User: The target is an ABC transporter domain-containing protein.

Target sequence: MTAPRQQPPRLTLDNVSHTHRGAGHPALERLSLDLGPGVVALLGPNGAGKSTLMRILATVVRPTAGRVLWNGTDTARRPEPLRRVLGYLPQDFGAPARLTAAEFLRYLAAAKGLPHRAARARTAELLAAVNLGGEANRRLGAMSGGMRQRVGIAQALLNDPRLLIVDEPTVGLDPGERSRFLDLLGELAADRIVLLSTHIVTDAAASADRIAVLSGGRLRRAGTVAELLRHTAGSVFETVVPSSELPLMRARWQIVRTARAEHGVRVRLLAPGGRPPEGAAPAAPELEDAYRLLVGEQPSAAFAAGVGAGVPA

Starting minibinder sequence: DDERKEIVRDLIDLLKELLPEADDPEEREFIERLLAAARAYLDSDDGDDRVFDELKDAVTRIVQFGAYAR

Computed backbone of the complex, before any changes:
Amino acid sequence: MTAPRQQPPRLTLDNVSHTHRGAGHPALERLSLDLGPGVVALLGPNGAGKSTLMRILATVVRPTAGRVLWNGTDTARRPEPLRRVLGYLPQDFGAPARLTAAEFLRYLAAAKGLPHRAARARTAELLAAVNLGGEANRRLGAMSGGMRQRVGIAQALLNDPRLLIVDEPTVGLDPGERSRFLDLLGELAADRIVLLSTHIVTDAAASADRIAVLSGGRLRRAGTVAELLRHTAGSVFETVVPSSELPLMRARWQIVRTARAEHGVRVRLLAPGGRPPEGAAPAAPELEDAYRLLVGEQPSAAFAAGVGAGVPA
Amino acid sequence: DDERKEIVRDLIDLLKELLPEADDPEEREFIERLLAAARAYLDSDDGDDRVFDELKDAVTRIVQFGAYAR
């Protein structure tokens, strides 16, 4: 890799909104976030606005309102400084099956303007950096999913980026490949901003210094795991109930998980505001609880339809 | 100039390998247009710096974003 830069990079989103042409509702609403070096996980369900946000940060789409600042400079006015140091790994990048890893990277290095000699040297360096040095002449079609994802990281690193965006990178990887890939992202984040897009809570927990929870086009909360757990404190409860009671409980509380218990079903649930089922005990929050709380629980259909007197917020 | 044409030949080689991998008809059509533009660049006596830069950017974006990057 090249020598470290003198100043750490900074990416600032200032009230970013976006409505796609012809859409009846915005994809993003007034999103603000300030990022420096490290892994930040953009965590949220599919459809939460993650793809729209990533395309805006990659300067492929201009936001409808608000602004994105790269090291203080508005990327809508001057996108070139960010584009020069941007690396992007899509979930399904174009990996031509007949090319070897070395050929693919060399051609992309040429597309980034590297002369042939520099392109060959950079390719060898990057394959070594992603632990594929011995696989340079293997065709991409003969590689495992995990190996192809490592080639994908290598292509994203060709221009020595300061911002690396990685979209749902662990889908299709076995557990060992997943763990090694997330470790690689952490190593790359020492002097870079690494933005990891995922809907998988355990990936965010395993890799991210900060987590930004996105739902319904809005940033619900951003912080460390510890900060998100602190926000969730007092909202998590456990109880054991007969299986026959689960439907009634689901109508009133968001159930995070269930497990078999000696005398029924152990139920972990959310009760923000401290109104759990009678007999339920407080439980220490986990990141899944924080995620579920922030993405939101919806009232049951019976309560939403005005069936009876609801409990006031 | 010779270096630029060498790069464009490499871009053509990559585009030819990307074409059969393109699932979307709009993406395939875009790749075919880029191939035509790259071949025209090679046939020109004096390549335009702007066209050269646009070809490089378009190929990079196809790999990273697919047809939606055009």
């Amino acid at each position: 890799m090249t020598a470290p830069r003198q100043q750490p990079p900074r990416l600032t989103l200032d009230n970013v909104s976006h409505t796609h042409r012809g859409a009846g509702h915005p994809a993003l609403e007034r999103l603000s976030l300030d990022l420096g070096p490290g892994v930040v996980a953009l965590l949220g369900p599919n459809g939460a606005g993650k793809s729209t946000l990533m395309r805006i940060l990659a300067t492929v789409v201009r936001p409808t309102a608000g602004r994105v600042l790269w090291n203080g400079t508005d990327t809508a006015r001057r996108p070139e400084p960010l584009r020069r140091v941007l690396g992007y790994l899509p979930q399904d990048f174009g990996a031509p099956a007949r090319l070897t890893a070395a050929e693919f990277l060399r051609y992309l290095a040429a597309a980034k303007g590297l002369p042939h000699r520099a392109a060959r040297a950079r390719t060898a360096e990057l394959l070594a950096a992603v632990n594929l040095g011995g696989e340079a002449n293997r065709r991409l079609g003969a590689m495992s999913g995990g190996m192809r994802q490592r080639v994908g990281i290598a292509q994203a690193l060709l221009n020595d980026p300061r911002l690396l965006i990685v979209d749902e990178p662990t889908v299709g990887l076995d557990p060992g490949e997943r763990s090694r890939f997330l470790d690689l992202l952490g190593e790359l984040a020492a002097d870079r901003i690494v933005l990891l897009s995922t809907h998988i809570v355990t990936d965010a927990a395993a890799s991210a210094d900060r987590i930004a929870v996105l739902s319904g086009g809005r940033l619900r909360r951003a912080g460390t795991v510890a900060e998100l757990l602190r926000h969730t404190a007092g909202s998590v409860f456990e109880t054991v109930v007969p299986s026959s009671e689960l439907p009634l409980m689901r109508a009133r509380w968001q159930i995070v998980r269930t497990a078999r218990a000696e005398h029924g079903v152990r139920v972990r649930l959310l009760a923000p505001g401290g109104r759990p089922p009678e007999g339920a005990a407080p439980a220490a929050p986990e990141l899944e609880d924080a995620y579920r709380l922030l993405v939101g629980e919806q009232p049951s259909a019976a309560f939403a339809a005005g069936v009876g007197a609801g409990v006031p917020a | 100039d010779d270096e630029r044409k060498e790069i464009v030949r490499d871009l053509i080689d990559l585009l030819k390998e990307l074409l059969p991998e393109a699932d979307d008809p709009e993406e395939r059509e875009f790749i075919e247009r880029l191939l035509a533009a790259a071949r025209a660049y090679l046939d020109s006596d004096d390549g335009d710096d702007r066209v050269f830069d646009e070809l490089k950017d378009a190929v990079t974006r196809i790999v990273q974003f697919g047809a939606y990057a055009r």

Advisor: All structures and binding effects here are predictions from modelled interfaces, not measurements.

User: Binder Glu21 touches target Pro96 and Ala97, while binder Thr60 grazes target Ala111 and Lys112. Does Glu21→Arg/Thr60→Trp give better predicted affinity than the starting sequence has?

Advisor: No, predicted affinity is about equal, so the start remains the parent sequence. Arg21 hydrogen-bonds to the target's Gly94 backbone, and Trp60 meets target Leu108, Lys112 and Leu158. Binder Val63 loses its backbone hydrogen bond to Gly94, which may offset these gains.

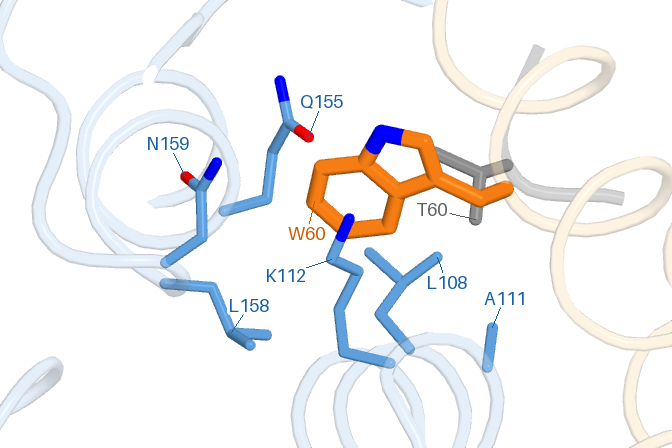
Thr60→Trp is shown near target Leu108, Lys112 and Leu158, with the old side chain gray, the new orange and target residues blue. Dashes in these pictures mark polar contacts in a single prediction; the description keeps to bonds found in a majority of the models.

User: In binder helix 3, Asp57 has no lasting contact and Gln64 rests on target Tyr88. Is Asp57→Trp/Gln64→Glu predicted to weaken binding?

Advisor: No, predicted binding is far stronger, and this design becomes the parent sequence. Trp57 lies against target Val60 and Arg83, while Glu64 keeps Tyr88 and adds a salt bridge to target Lys112. Both the covered surface and the charge pairing may contribute.

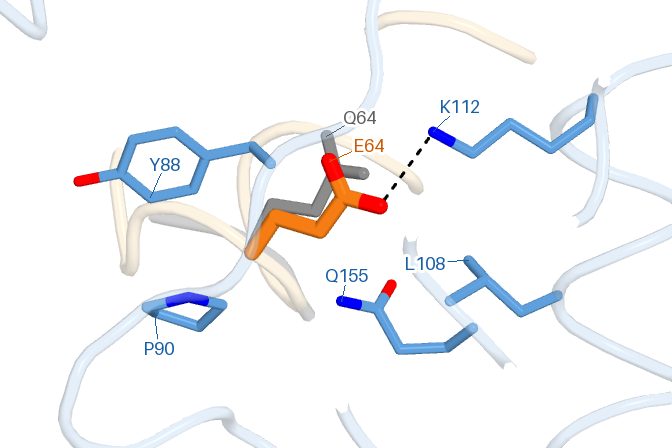
Gln64→Glu is shown with target Tyr88 and Lys112.

User: In binder helix 1, Ile7 contacts target Ala110, Gly113, Leu114 and Pro115, and Asp13 contacts target Tyr107. Does Ile7→Met/Asp13→Lys leave predicted binding unchanged?

Advisor: No, predicted binding goes up, and both substitutions join the parent sequence. Each keeps the same partners. Elsewhere, binder Leu14 gains target Phe104 and Leu108, while binder Asp10 and Phe65 lose some contacts. The helix may sit better on the hydrophobic surface, but neither substitution can take sole credit.

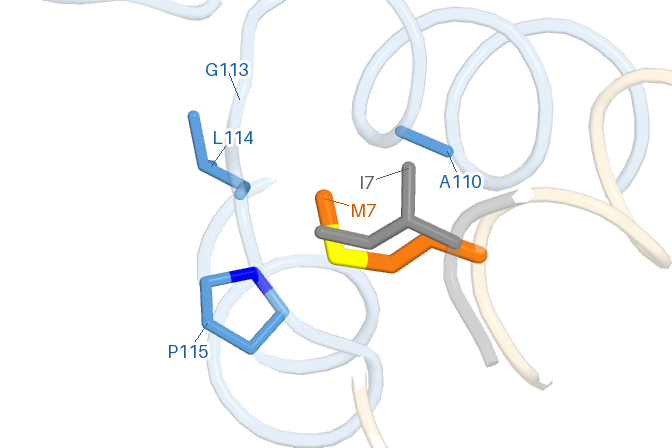
Ile7→Met is shown with target Ala110, Gly113, Leu114 and Pro115.

User: Binder Lys56 touches target Ala111, and Trp57 covers target Val60 and Arg83. Would Lys56→Phe/Trp57→Met be expected to raise or lower binding?

Advisor: Lower it greatly, most likely, so the parent sequence stays. The binder cannot be placed reliably, leaving no contacts to explain the drop. Losing the broad tryptophan ring is one possible cause, though Phe56 could also be responsible.

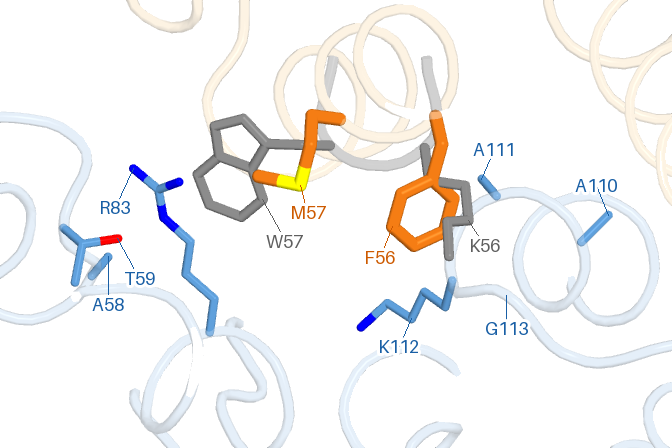
Lys56→Phe/Trp57→Met is shown with target Arg83 and Ala111.

User: Binder Pro20, in helix 1, and Glu32, in helix 2, make no consistent target contact. Does Pro20→Ala/Glu32→Gln improve predicted affinity?

Advisor: No, predicted affinity is about equal, and neither is kept. The replacements do not engage the target either, which probably explains it.

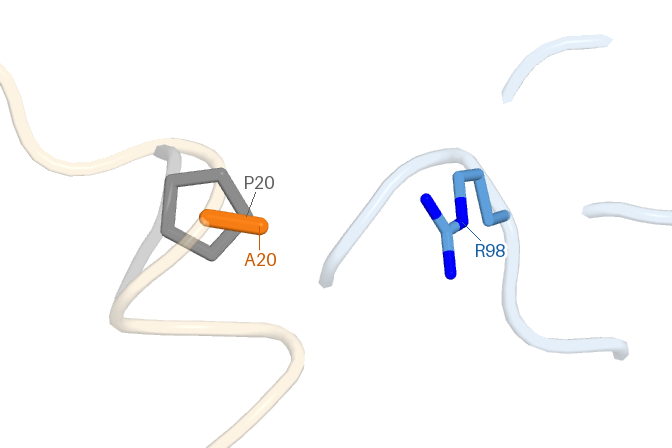
Pro20→Ala is shown with target Arg98.

User: Binder Glu3 touches target Pro115, while Asp10 touches target Tyr107 and hydrogen-bonds to target His116. Does Glu3→Met/Asp10→Trp make a weaker predicted binder?

Advisor: Not weaker, just equivalent in the predictions, so the parent sequence stands. Met3 keeps Pro115, and Trp10 spreads over target Arg106, Tyr107, Ala110, His116, Ala119 and Arg120. The wider contact may merely compensate for the lost hydrogen bond.

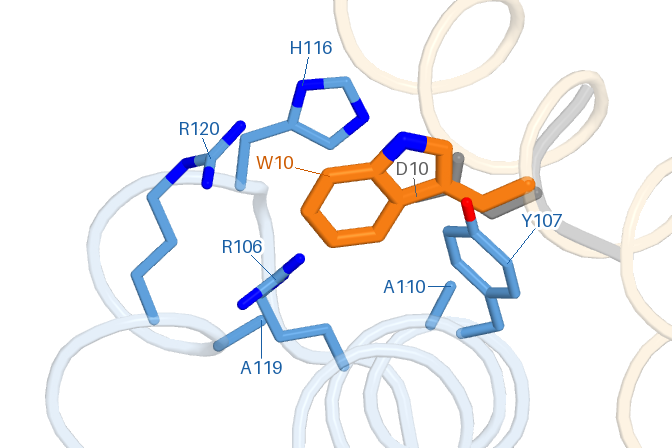
Asp10→Trp is shown with target Arg106, Tyr107, His116 and Arg120.

User: Binder Arg61, in helix 3, brushes target Val60, and binder Tyr68, in a loop, just reaches target Arg55. Does Arg61→Phe/Tyr68→Asp leave predicted binding unchanged?

Advisor: Yes, predicted binding is essentially unchanged, and the pair is dropped. Phe61 settles against Val60, and Asp68 forms a salt bridge with Arg55. A charge pair on a loop may gain little because water competes for both partners.

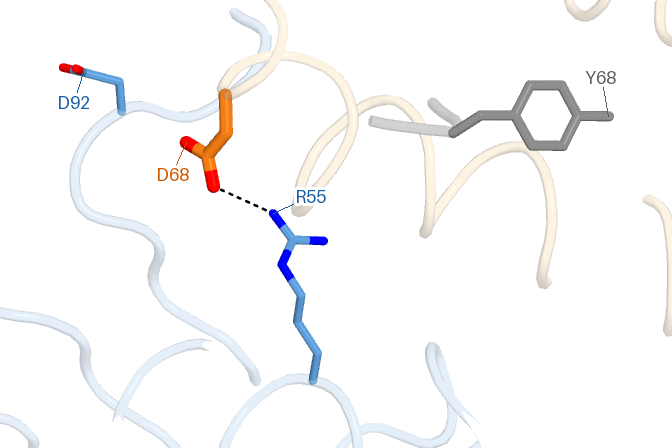
Tyr68→Asp is shown near target Arg55 and Asp92, with the old binder overlaid on the new pose.

User: Binder Leu14 nestles among target Pro96, Phe104, Tyr107 and Leu108, and binder Val59 touches target Ala111. Would Leu14→Met/Val59→Met be expected to raise or lower binding?

Advisor: Neither; expected binding stays level, and the parent sequence is retained. Both methionines keep the old contacts, and Met14 adds target Leu99. These sites seem to accept either a branched or a flexible hydrophobic side chain.

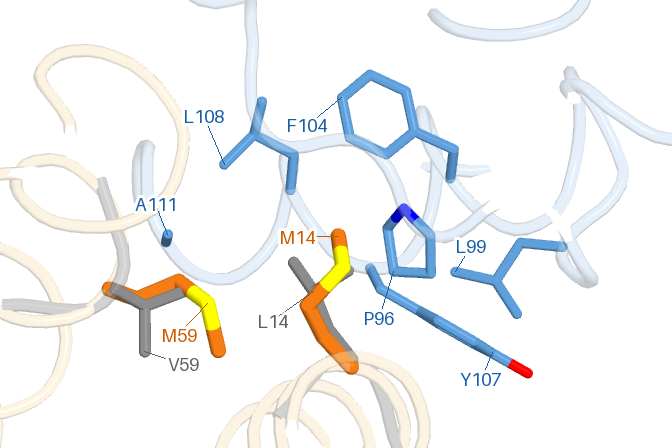
Leu14→Met/Val59→Met is shown with target Leu99, Phe104, Leu108 and Ala111.

User: Binder Glu21 hydrogen-bonds to the target's Ala97 backbone, and Phe65 sits against target Ala58, Val60 and Tyr88. Does Glu21→Asp/Phe65→Leu give better predicted affinity?

Advisor: No, computed affinity is similar, so neither carries forward. The shorter Asp21 loses that bond. Leu65 gives up Val60, but its backbone hydrogen-bonds to target Arg55, and neighbouring binder residues gain contacts. Losses and gains may cancel.

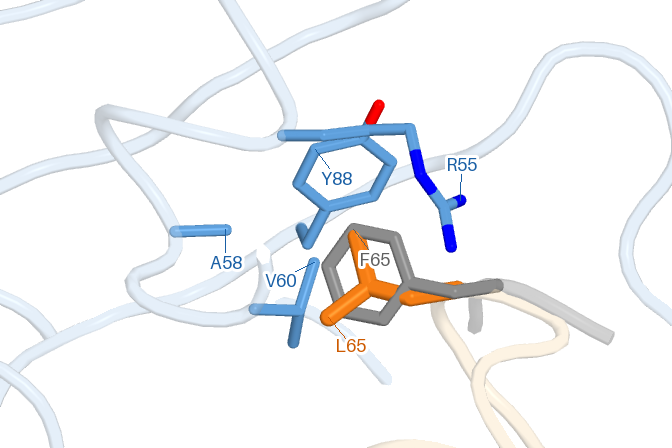
Phe65→Leu is shown with target Arg55, Ala58, Val60 and Tyr88.

User: Binder Glu3 rests on target Pro115, and Trp57 on target Val60 and Arg83. Is Glu3→Val/Trp57→Lys predicted to weaken binding?

Advisor: Yes, it is a weaker predicted binder, and the parent sequence stays. Val3 still touches Pro115, but Lys57 finds no stable partner. The lost ring packing is the likely cause, perhaps compounded by placing a positive charge near target Arg83.

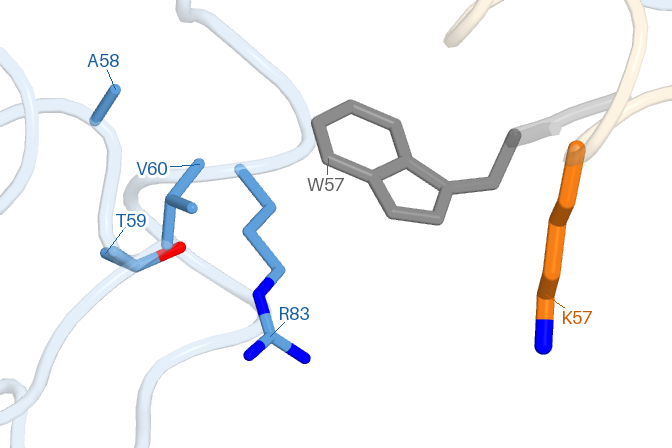
Trp57→Lys is shown with target Val60 and Arg83.

User: Binder Asp10 engages target Tyr107 and His116, and Phe65 engages target Ala58, Val60 and Tyr88. Does Asp10→Asn/Phe65→Tyr leave predicted binding unchanged?

Advisor: Yes, modelled binding is about the same, and the design is set aside. Asn10 loses the His116 hydrogen bond, suggesting it is dispensable. Tyr65 preserves the ring's contacts and adds a backbone hydrogen bond to target Arg55.

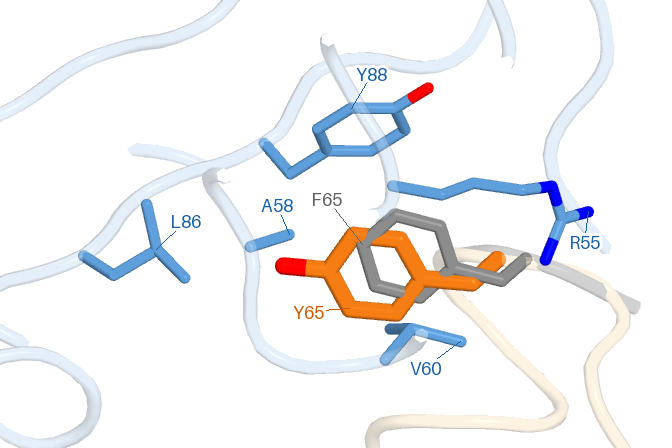
Phe65→Tyr is shown with target Arg55, Val60 and Tyr88.

User: Binder Leu11 touches target Ala110 and Ala111, beside Asp10 on target Tyr107 and His116. Would Asp10→Tyr/Leu11→Met be expected to raise or lower binding?

Advisor: Neither, according to the predictions, so the parent sequence holds. Tyr10 keeps both partners, including the hydrogen bond, and Met11 covers the same alanines. The replacements apparently do much the same jobs.

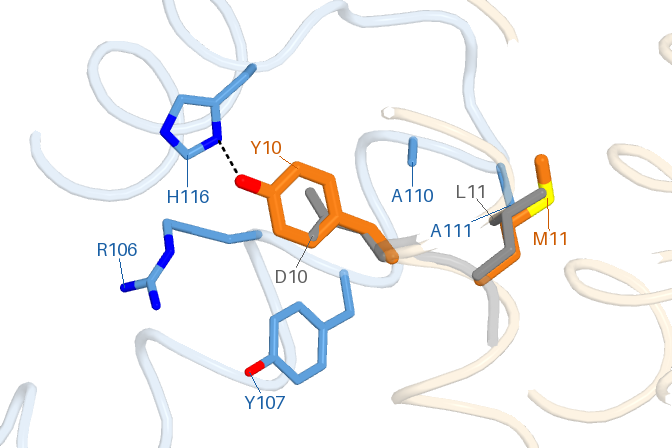
Asp10→Tyr/Leu11→Met is shown with target Tyr107, Ala110, Ala111 and His116.

User: Binder Asp10 hydrogen-bonds to target His116, while Glu64 touches target Tyr88 and pairs with target Lys112. Does Asp10→Tyr/Glu64→Tyr improve predicted affinity?

Advisor: No, predicted affinity is about equal, and neither is adopted. Tyr10 keeps its bond and also reaches target Arg106 and Ala110. Tyr64 stays on Tyr88 and hydrogen-bonds to Lys112, so a neutral polar partner may serve in place of the salt bridge.

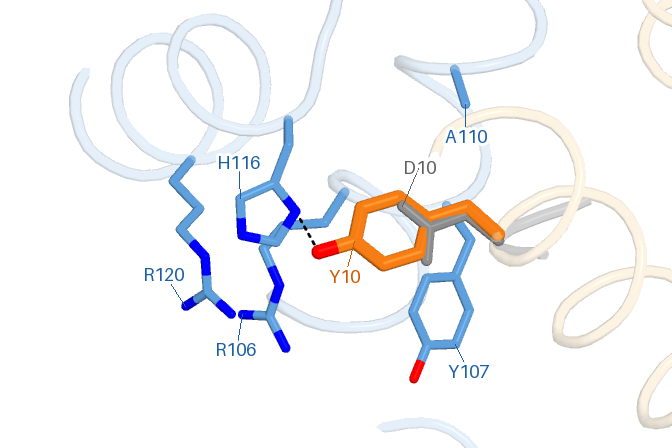
Asp10→Tyr is shown with target Arg106, Tyr107, Ala110 and His116.

User: Binder Lys56 contacts target Ala111, and Phe65 contacts target Ala58, Val60 and Tyr88. Does Lys56→Arg/Phe65→Tyr weaken predicted binding?

Advisor: No, predicted binding is equivalent, and the parent sequence remains. Arg56 hydrogen-bonds to the Ala111 backbone and reaches target Gly113, while Tyr65 again bonds through its backbone to target Arg55. Both substitutions conserve the side chain's character, which may be why little changes.

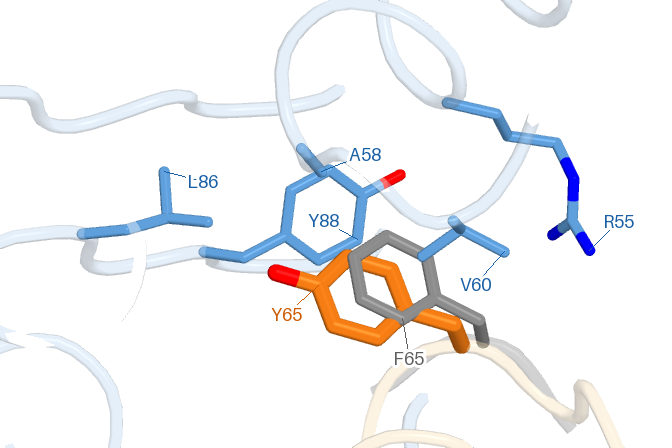
Phe65→Tyr is shown with target Arg55, Ala58, Val60 and Tyr88.

User: Binder Asp10 meets target Tyr107 and His116, and Leu18 leans on target Pro96. Does Asp10→Met/Leu18→Met leave predicted binding unchanged?

Advisor: Yes, predicted binding is roughly unchanged, so neither is kept. Met10 retains Tyr107 without the His116 hydrogen bond, and Met18 retains Pro96. Preserving the packing seems sufficient here.

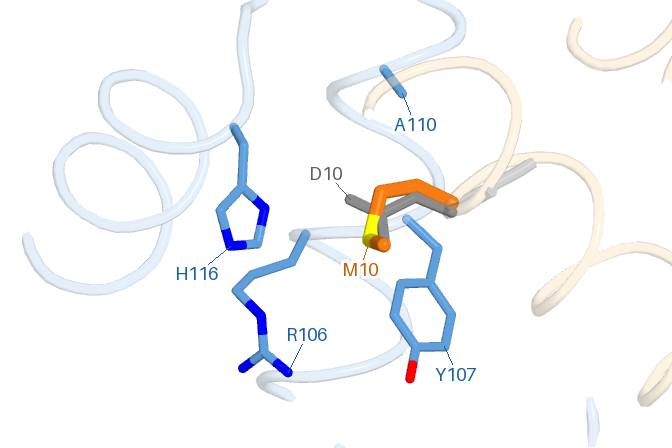
Asp10→Met is shown with target Tyr107 and His116.

User: Which design is best overall, and what does this target want from a binder?

Advisor: The best carries Ile7→Met/Asp13→Lys/Asp57→Trp/Gln64→Glu and is predicted to bind far better than the start, with a confidently modelled interface.

Final sequence: DDERKEMVRDLIKLLKELLPEADDPEEREFIERLLAAARAYLDSDDGDDRVFDELKWAVTRIVEFGAYAR

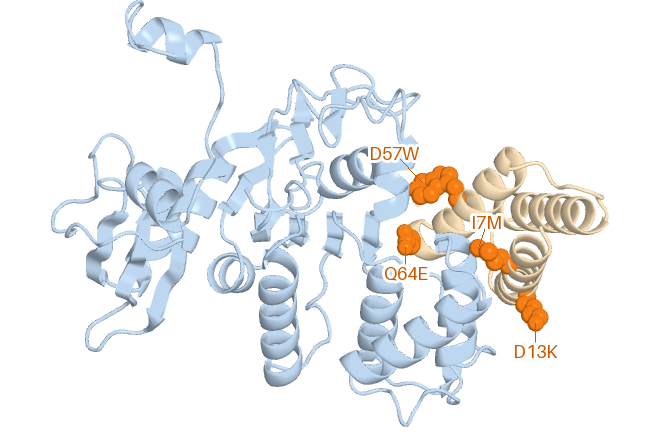
The final complex shows the target in pale blue, the binder in pale orange and the changed side chains as orange spheres.

The predictions favor a largely hydrophobic face built from binder helices 1 and 3. On helix 1, Met7, Leu11, Leu14 and Leu18 follow the target surface from Pro96 to Pro115, with methionine tolerated in place of each leucine. Met7 and Lys13 are favored as a pair, and binder Glu17, never varied, forms a salt bridge with target Arg98.

On helix 3, the predictions favor tryptophan at position 57 against target Val60 and Arg83, a charged or hydrogen-bonding partner for target Lys112 at 64, and an aromatic residue or leucine at 65. They argue against replacing Trp57: both designs that do so fare worse, although each carries a second substitution. They also give little reason to add bulk at binder positions 10, 60 or 61, where extra contact brings no clear predicted gain.